# A nanobody against a bacterial DUF1330 domain

The site on this bacterial DUF1330 domain-containing protein poses a problem of mixed chemistry. A helix carries methionine and phenylalanine side chains among charged ones, and the neighbouring strands and loops are largely polar. A binder has to cover nonpolar surface without stranding the polar groups around it.

Target sequence: MNGLLSMTETKKGYLIILFQSINNMEKFEAYRQLAAPVLENCGARFLTRGMPEKTYEHGQSERVVLLEFDSVAAAISLYESPAYQESLKALGDGAVRDVRIVAGY

Starting nanobody (VHH): QVQLQESGGGLVQAGGSLRLSCAASGTEYIIYLMGWYRQAPGKEREFVATINYRGKINYADSVKGRFTISRDNAKNTVYLQMNSLKPEDTAVYYCAVVDLSPIASFYWGQGTQVTVSS

In silico complex, binder last:
């Protein structure tokens, strides 16, 4: 094998969702119903979904979701997709989130 | 699955008080968000109050200053103290919770009737 793989072609992409609060049950449920099939069928792997086992410094005891994609481009495409954006409209102000996409090594 | 046991509803004169309770059981997961909704006959269900696991509280404007939500995390129980009740507070009050299972499951109670007579 002599292919030179660019770091962008072989690097994973990570979608990191750090909840800061969930305040409206109906909006969160509407988001979850719309977003779950999108996230579960996009080819990404859930690496964690849950509460921190421990927090330090400014860490908050709030829900964390971490998704692994085959690339940063795939993660961006999922987030910007019409279906996922529709789920975000349903979420509205029902939660506050810090959402980041970063490349793996 | 989570089971919700509501109590405390009933008939009260305007200006009176009631305290609702809702105990959640049947899960090993943290009950993150607990709250109350209400539905009067012929109206849509409306938000009343929520309290999250960290103690952040939200109230509907119509009840702010009259209702107090609280929770006991050790008992997985949420309370709604309703003071200065008005006839327009008459409704079925529903407990609702979100747990922190991986899918963050959502549960409604069966409701308890609150009737405020003038």
């Amino acid at each position: 094998m002599n292919g030179l793989l660019s770091m962008t072609e072989t690097k994973k992409g990570y979608l990191i969702i750090l909840f800061q609060s969930i305040n409206n049950m109906e909006k969160f449920e509407a988001y979850r119903q719309l977003a779950a099939p999108v996230l579960e069928n996009c080819g990404a792997r859930f690496l964690t979904r849950g509460m921190p086992e421990k927090t330090y410094e400014h860490g908050q005891s709030e829900r964390v979701v971490l998704l692994e994609f085959d690339s940063v481009a795939a993660a961006i495409s999922l987030y910007e997709s019409p279906a996922y954006q529709e789920s975000l409209k349903a979420l509205g102000d029902g939660a506050v989130r810090d959402v980041r996409i970063v490349a793996g090594y | 699955q989570v089971q919700l046991q509501e109590s405390g509803g009933g008939l009260v004169q305007a200006g009176g008080s009631l305290r609702l309770s809702c105990a959640a059981s049947g899960t090993e997961y943290i009950i993150y968000l607990m709250g109350w909704y209400r539905q009067a006959p012929g109206k849509e269900r409306e938000f009343v109050a929520t309290i999250n696991y960290r103690g952040k509280i939200n109230y509907a404007d119509s009840v702010k200053g009259r209702f107090t939500i609280s929770r006991d995390n050790a008992k997985n129980t949420v309370y709604l103290q309703m003071n200065s009740l008005k006839p327009e507070d008459t409704a079925v009050y529903y407990c609702a919770v979100v747990d922190l299972s991986p899918i963050a499951s959502f549960y409604w109670g069966q409701g308890t009737q609150v009737t405020v007579s003038s």

Residues are numbered sequentially along each chain, not by an antibody scheme. All structures, and every gain, loss or lack of change described here, came from computation rather than measurement. A script chose the edits, which were all in the binder, and each variant was built on and compared with the current lead, the best design up to that point.

## The binder's CDR loops

The first variant, R54D + P102R, reversed a charge in CDR2 and added one in CDR3. The starting design had no reliable placement on the target, so neither old residue had known partners. The pair was predicted to be damaging. The variant could not be placed either, leaving no contacts to explain the result.

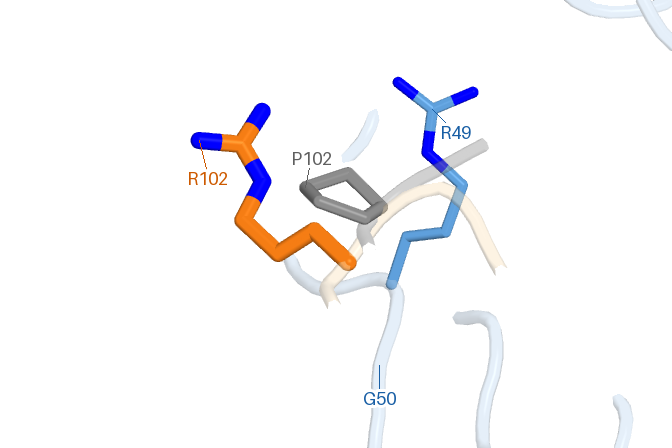
P102R near target Arg49 and Gly50, with the old side chain gray, the new one orange and target residues blue. Each close-up shows one of several predicted models, with close polar atoms joined by dashes; a bond that most other predictions lack is treated as absent in the text.

N52F + R54Y replaced two polar CDR2 residues, both without assignable contacts, with aromatics. The calculation disfavored it, and the extra ring surface brought no settled binding mode.

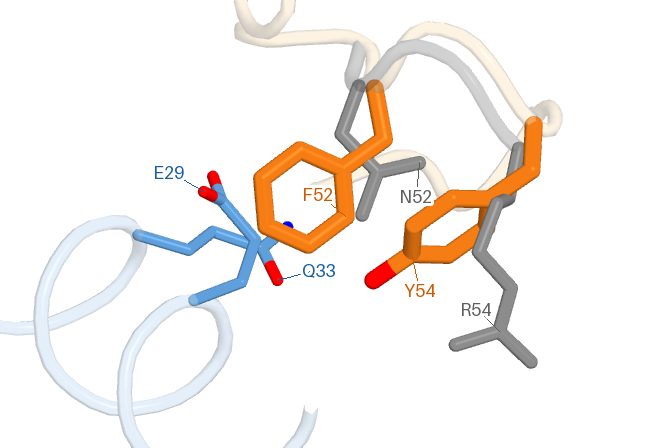
N52F and R54Y with target Glu29 and Gln33, the old binder overlaid on the new pose.

L33R + R54L + S101R removed an arginine from CDR2 and introduced others in CDR1 and CDR3, again at positions with no known partners. This was a predicted loss, and the orientation stayed uncertain.

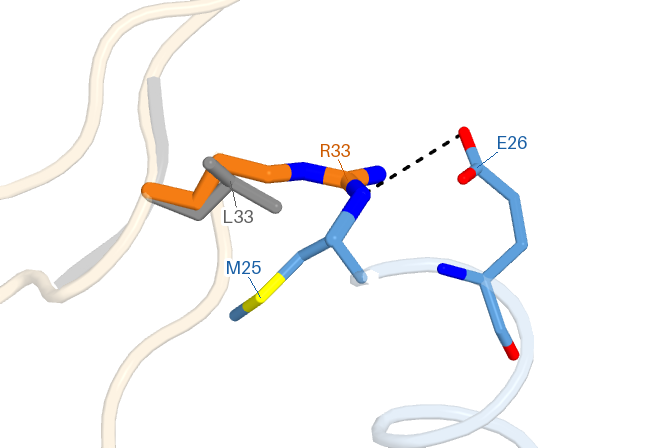
L33R with target Met25 and Glu26, the old binder overlaid on the new pose.

R54K + L100F + P102V kept the CDR2 charge while changing two nonpolar CDR3 side chains whose contacts were undefined. It underperformed in silico, with no dependable model to show why.

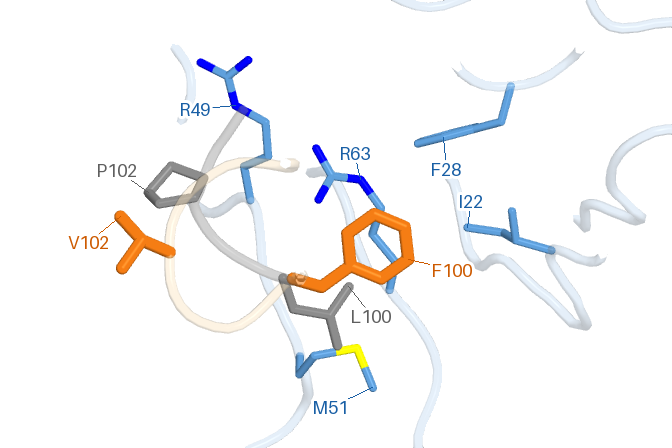
L100F and P102V with target Ile22, Phe28, Arg49, Met51 and Arg63.

Y32R + V98L + L100I made a CDR1 aromatic basic and reshaped two aliphatic residues in CDR3, none with an established partner. The combination was predicted to destabilize the complex, and its docking remained unresolved.

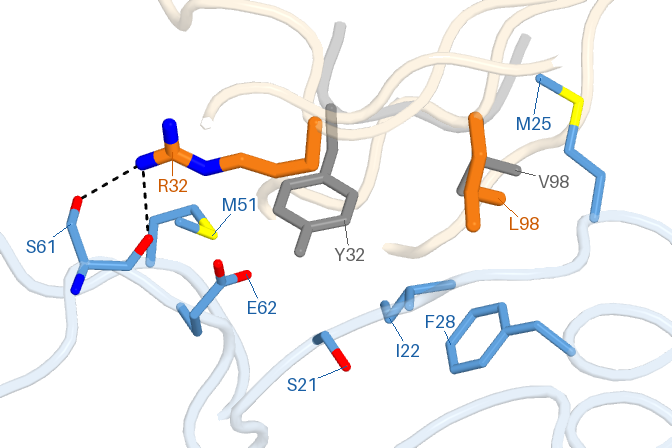
Y32R and V98L with target residues including Ile22, Met25, Phe28 and Glu62.

A96L + V98T added bulk and a hydroxyl at the base of CDR3, where contacts were likewise unknown. It too was disfavored, with no trustworthy geometry from which to infer a cause.

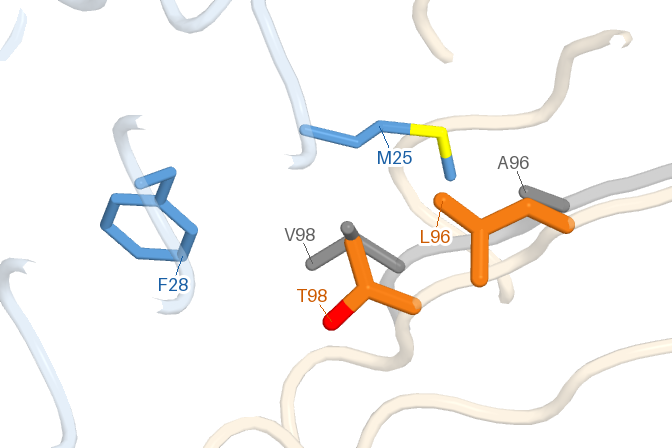
A96L and V98T with target Met25 and Phe28.

P102G alone removed the ring of the binder's Pro102, which had no defined contact. The result was a large predicted gain, and this variant became the current lead. The nanobody now had a credible placement, although its Gly102 only grazed target Arg63. Proline restricts the backbone and lacks an amide hydrogen, so glycine probably let CDR3 adopt a shape that fitted the site. The earlier arginine and valine also removed the ring, but they had side chains to accommodate and came with other edits.

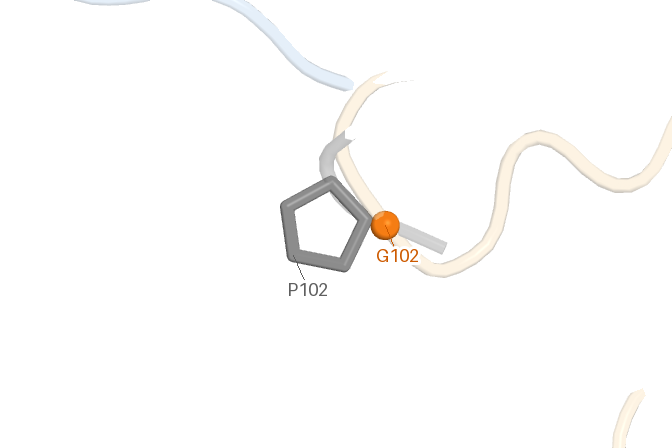
P102G, the old binder overlaid on the new pose, with no target residue close enough to be drawn.

## The polar rim and the CDR3 tip

Y53V removed a CDR2 tyrosine that hydrogen-bonded to target Ser61, including its backbone. The edit was predicted to be tolerated, and the current lead was retained. The valine had no steady contact, and the bond from binder Trp108 to target Glu29 also disappeared. However, binder Arg54 gained a hydrogen bond to the backbone of target Gln20 and leaned against target Glu62, which may have compensated.

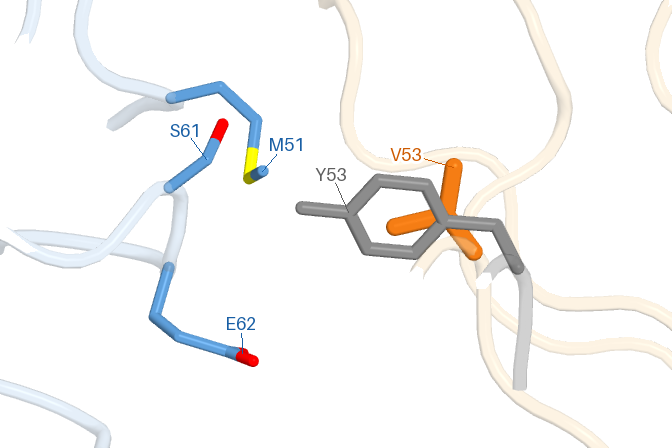
Y53V with target Met51, Ser61 and Glu62.

N58R + I103D changed both flanks of the interface. Binder Asn58 had brushed target Asn23, while binder Ile103 lay against target Arg49 and made a backbone hydrogen bond to target Arg63. The pair was predicted to stabilize the complex, and both edits were carried forward. The new Arg58 rested against target Asn23 and Asn24 and bonded to the backbone of the former, while the new Asp103 formed a salt bridge with target Arg49. Binder Leu100 also reached target Phe28. An acid suits this arginine-bearing edge, but neither edit could be credited separately.

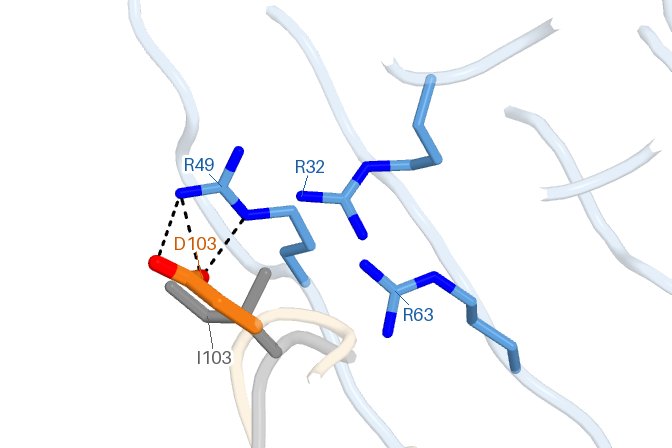
I103D with target Arg32, Arg49 and Arg63.

## The helix face and its borders

S101T + F106M altered the binder's Ser101, which skimmed target Met51, and its Phe106, which covered target Met25, Phe28 and Glu29. The calculation found essentially no change, so neither edit was kept. The methionine still met target Met25 and Glu29 but missed Phe28, and the threonine made only glancing contacts. The salt bridge from binder Asp103 vanished, suggesting that it was dispensable.

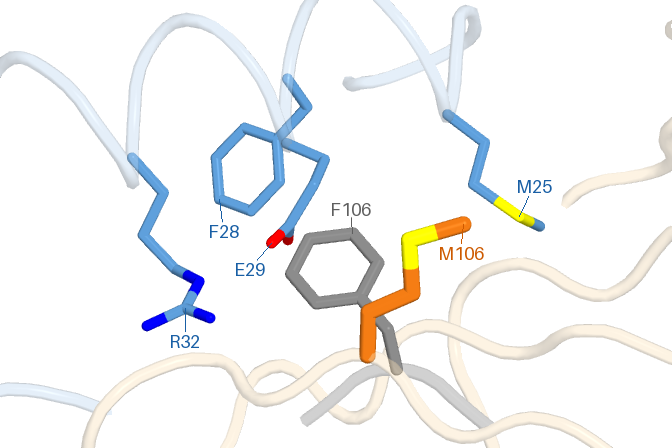
F106M with target Met25, Phe28, Glu29 and Arg32.

L33N + A104G took nonpolar surface from two binder residues. Leu33 had sat against target Asn23 and Met25, and Ala104 had touched target Phe28 while its backbone bonded to target Arg32. The variant was predicted to be severely damaging. The asparagine still reached target Met25 and the glycine kept the backbone bond, but their contacts with target Asn23 and Phe28 were gone, as was the salt bridge from binder Asp103. A polar amide beside the target's methionine was a plausible cost.

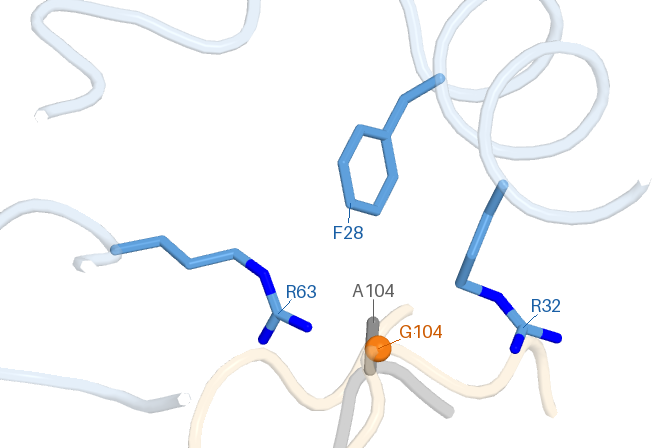
A104G with target Phe28, Arg32 and Arg63.

L33N + F106M changed two binder residues that both contacted target Met25, with Phe106 also spanning target Phe28 and Glu29. This was a large predicted loss, and the nanobody could no longer be placed reliably. Since F106M had been tolerated in another pairing, suspicion fell on L33N, although thinning the cover on Met25 from two sides may have compounded the harm.

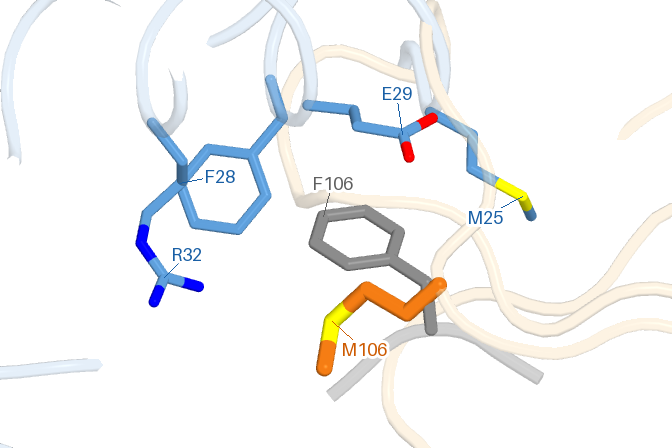
F106M with target Met25, Phe28, Glu29 and Arg32, the variant overlaid on the earlier design's pose.

R58N + D103T + A104G edited the binder residues that engaged target Asn23 and Asn24, Arg49, and Phe28 and Arg32, respectively. It was strongly disfavored by the calculation. The restored Asn58 scarcely reached target Asn23, and the threonine lay against target Arg49 without a salt bridge, though it gained a backbone bond to target Arg63. Binder positions 104 and 106 both lost touch with target Phe28. These losses may have added up, but no single cause was isolated.

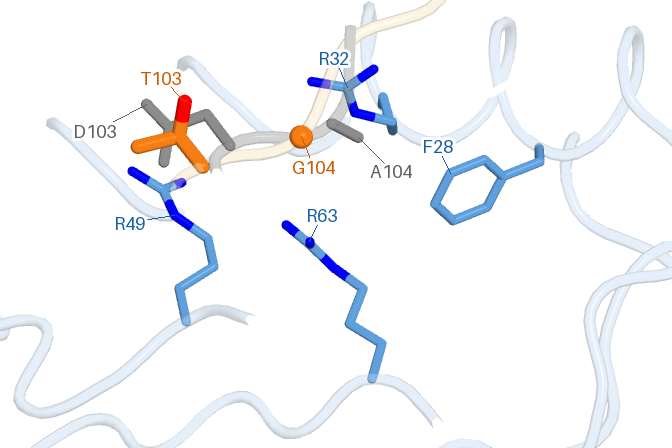
D103T and A104G with target Phe28, Arg32, Arg49 and Arg63.

L33N + R58A replaced the binder's leucine beside target Asn23 and Met25 and its arginine beside target Asn23 and Asn24. The variant underperformed in silico. The new Asn33 bonded to the backbone of target Ile22, but binder Tyr32 lost its own bond there, and the alanine made little contact. Even a new salt bridge from binder Arg45 to target Glu26 did not rescue it. Every variant with a polar residue at binder position 33 had been disfavored, which suggested a need for hydrophobic cover there, though none tested it alone.

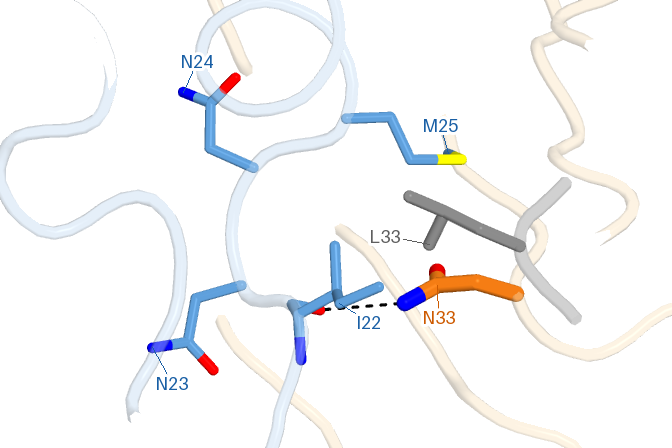
L33N with target Ile22, Asn23, Asn24 and Met25.

R58A + S101T + A104G combined edits seen in separate variants. In the current lead, Arg58 engaged target Asn23 and Asn24, Ser101 lay at the edge of target Met51, and Ala104 contacted target Phe28 and Arg32. The combination was predicted to be advantageous and became the current lead. The new Ala58 sat against target Asn24, the glycine kept the backbone bond to target Arg32, and the threonine lightly touched the target's Arg49 to Met51 stretch and Arg63. Binder Phe47 now reached target Met25 and Glu26, and binder Thr50 reached target Asn24. Smaller side chains may have let this face settle closer. Both R58A and A104G had appeared in disfavored variants, so their effects evidently depended on context.

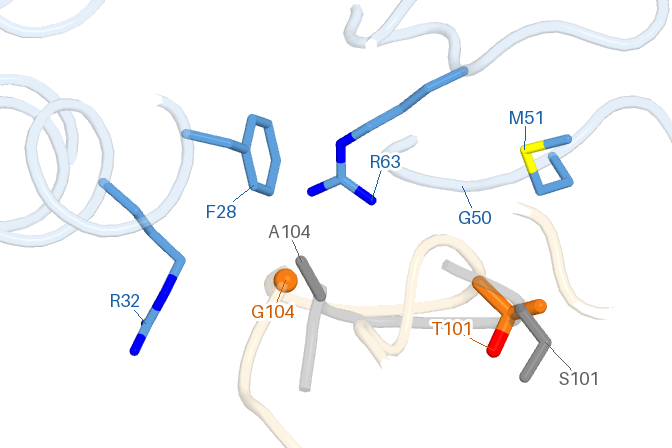
A104G and S101T with target Phe28, Arg32, Gly50, Met51 and Arg63.

## The strand edge and the base of CDR3

Y32N + F106M replaced two binder aromatics. Tyr32 had lain against target Ile22 and Glu62, hydrogen-bonding to the backbone of the first and to the second, and Phe106 had covered target Met25 and Glu29. The predicted effect was neutral, and the current lead stayed. The asparagine preserved the bond to target Glu62, the methionine kept the phenylalanine's partners, and binder Tyr53 gained packing against Glu62. Neither ring appeared essential.

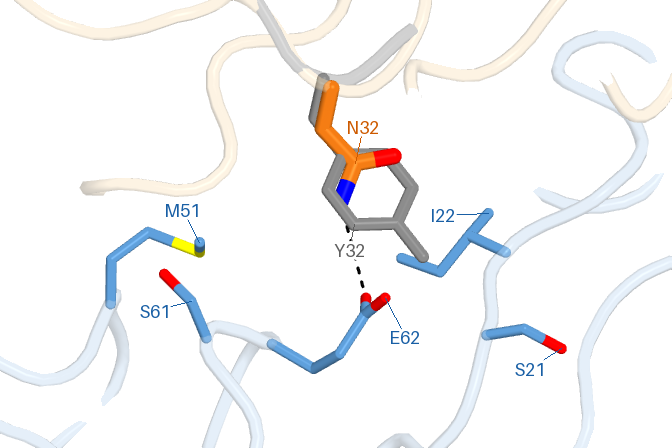
Y32N with target Ser21, Ile22, Met51, Ser61 and Glu62.

V98I added a single carbon to the binder's Val98, which nestled against target Met25 and Phe28. It was predicted to destabilize the complex markedly. The isoleucine had the same partners, but binder Phe47 and Thr50 lost the contacts they had recently gained, and new ones elsewhere did not make up for it. The extra bulk probably propped the surfaces apart. The earlier leucine and threonine variants were also disfavored, though other edits and uncertain placement clouded those comparisons.

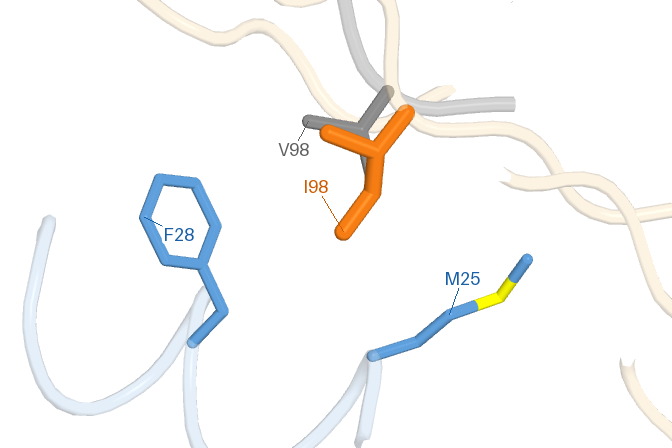
V98I with target Met25 and Phe28.

## The whole interface

The best design carried N58A + S101T + P102G + I103D + A104G relative to the start. It far outperformed the start in silico and had a confidently modelled interface.

Final nanobody: QVQLQESGGGLVQAGGSLRLSCAASGTEYIIYLMGWYRQAPGKEREFVATINYRGKIAYADSVKGRFTISRDNAKNTVYLQMNSLKPEDTAVYYCAVVDLTGDGSFYWGQGTQVTVSS

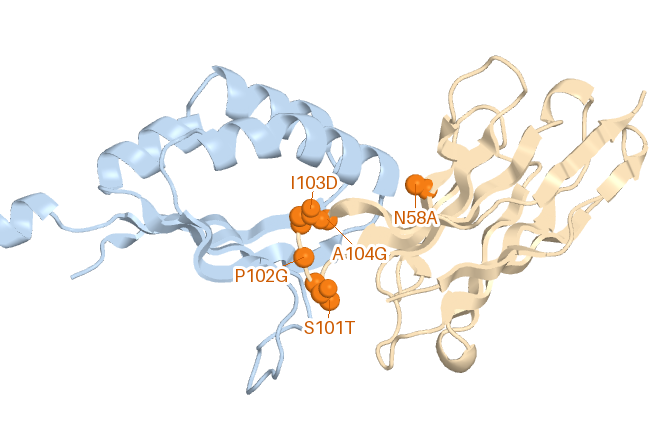
The final complex, with the target pale blue, the binder pale orange and side chains that differ from the start as orange spheres.

The predictions favored a close, mostly nonpolar enclosure of target Met25, formed by binder Leu33, Tyr37, Phe47, Thr50, Ala96, Val98 and Phe106. Binder Val98 and Leu100 covered target Phe28, with Leu100 extending to target Ile22 and Met51. Position 98 appeared to need a compact hydrophobe and position 33 an aliphatic one, whereas 106 accepted methionine.

Around this core, the models favored polar partners. Binder Tyr32 and Asn52 bonded to the backbone of target Ile22, binder Arg54 bonded to that of target Gln20, and binder Tyr32, Tyr53 and Arg54 engaged target Glu62, although each tyrosine proved replaceable in one variant. CDR3 held the target's arginines through its backbone, with Leu100 and Gly102 bonding to Arg63 and Gly104 to Arg32. Binder Asp103 remained, but its salt bridge was absent from the final model.

Glycine at binder position 102 was the clearest predicted benefit, and small residues at 58 and 104 were favored together with threonine at 101. The calculations argued against proline at 102, extra bulk at 98 and, less directly, a polar side chain at 33.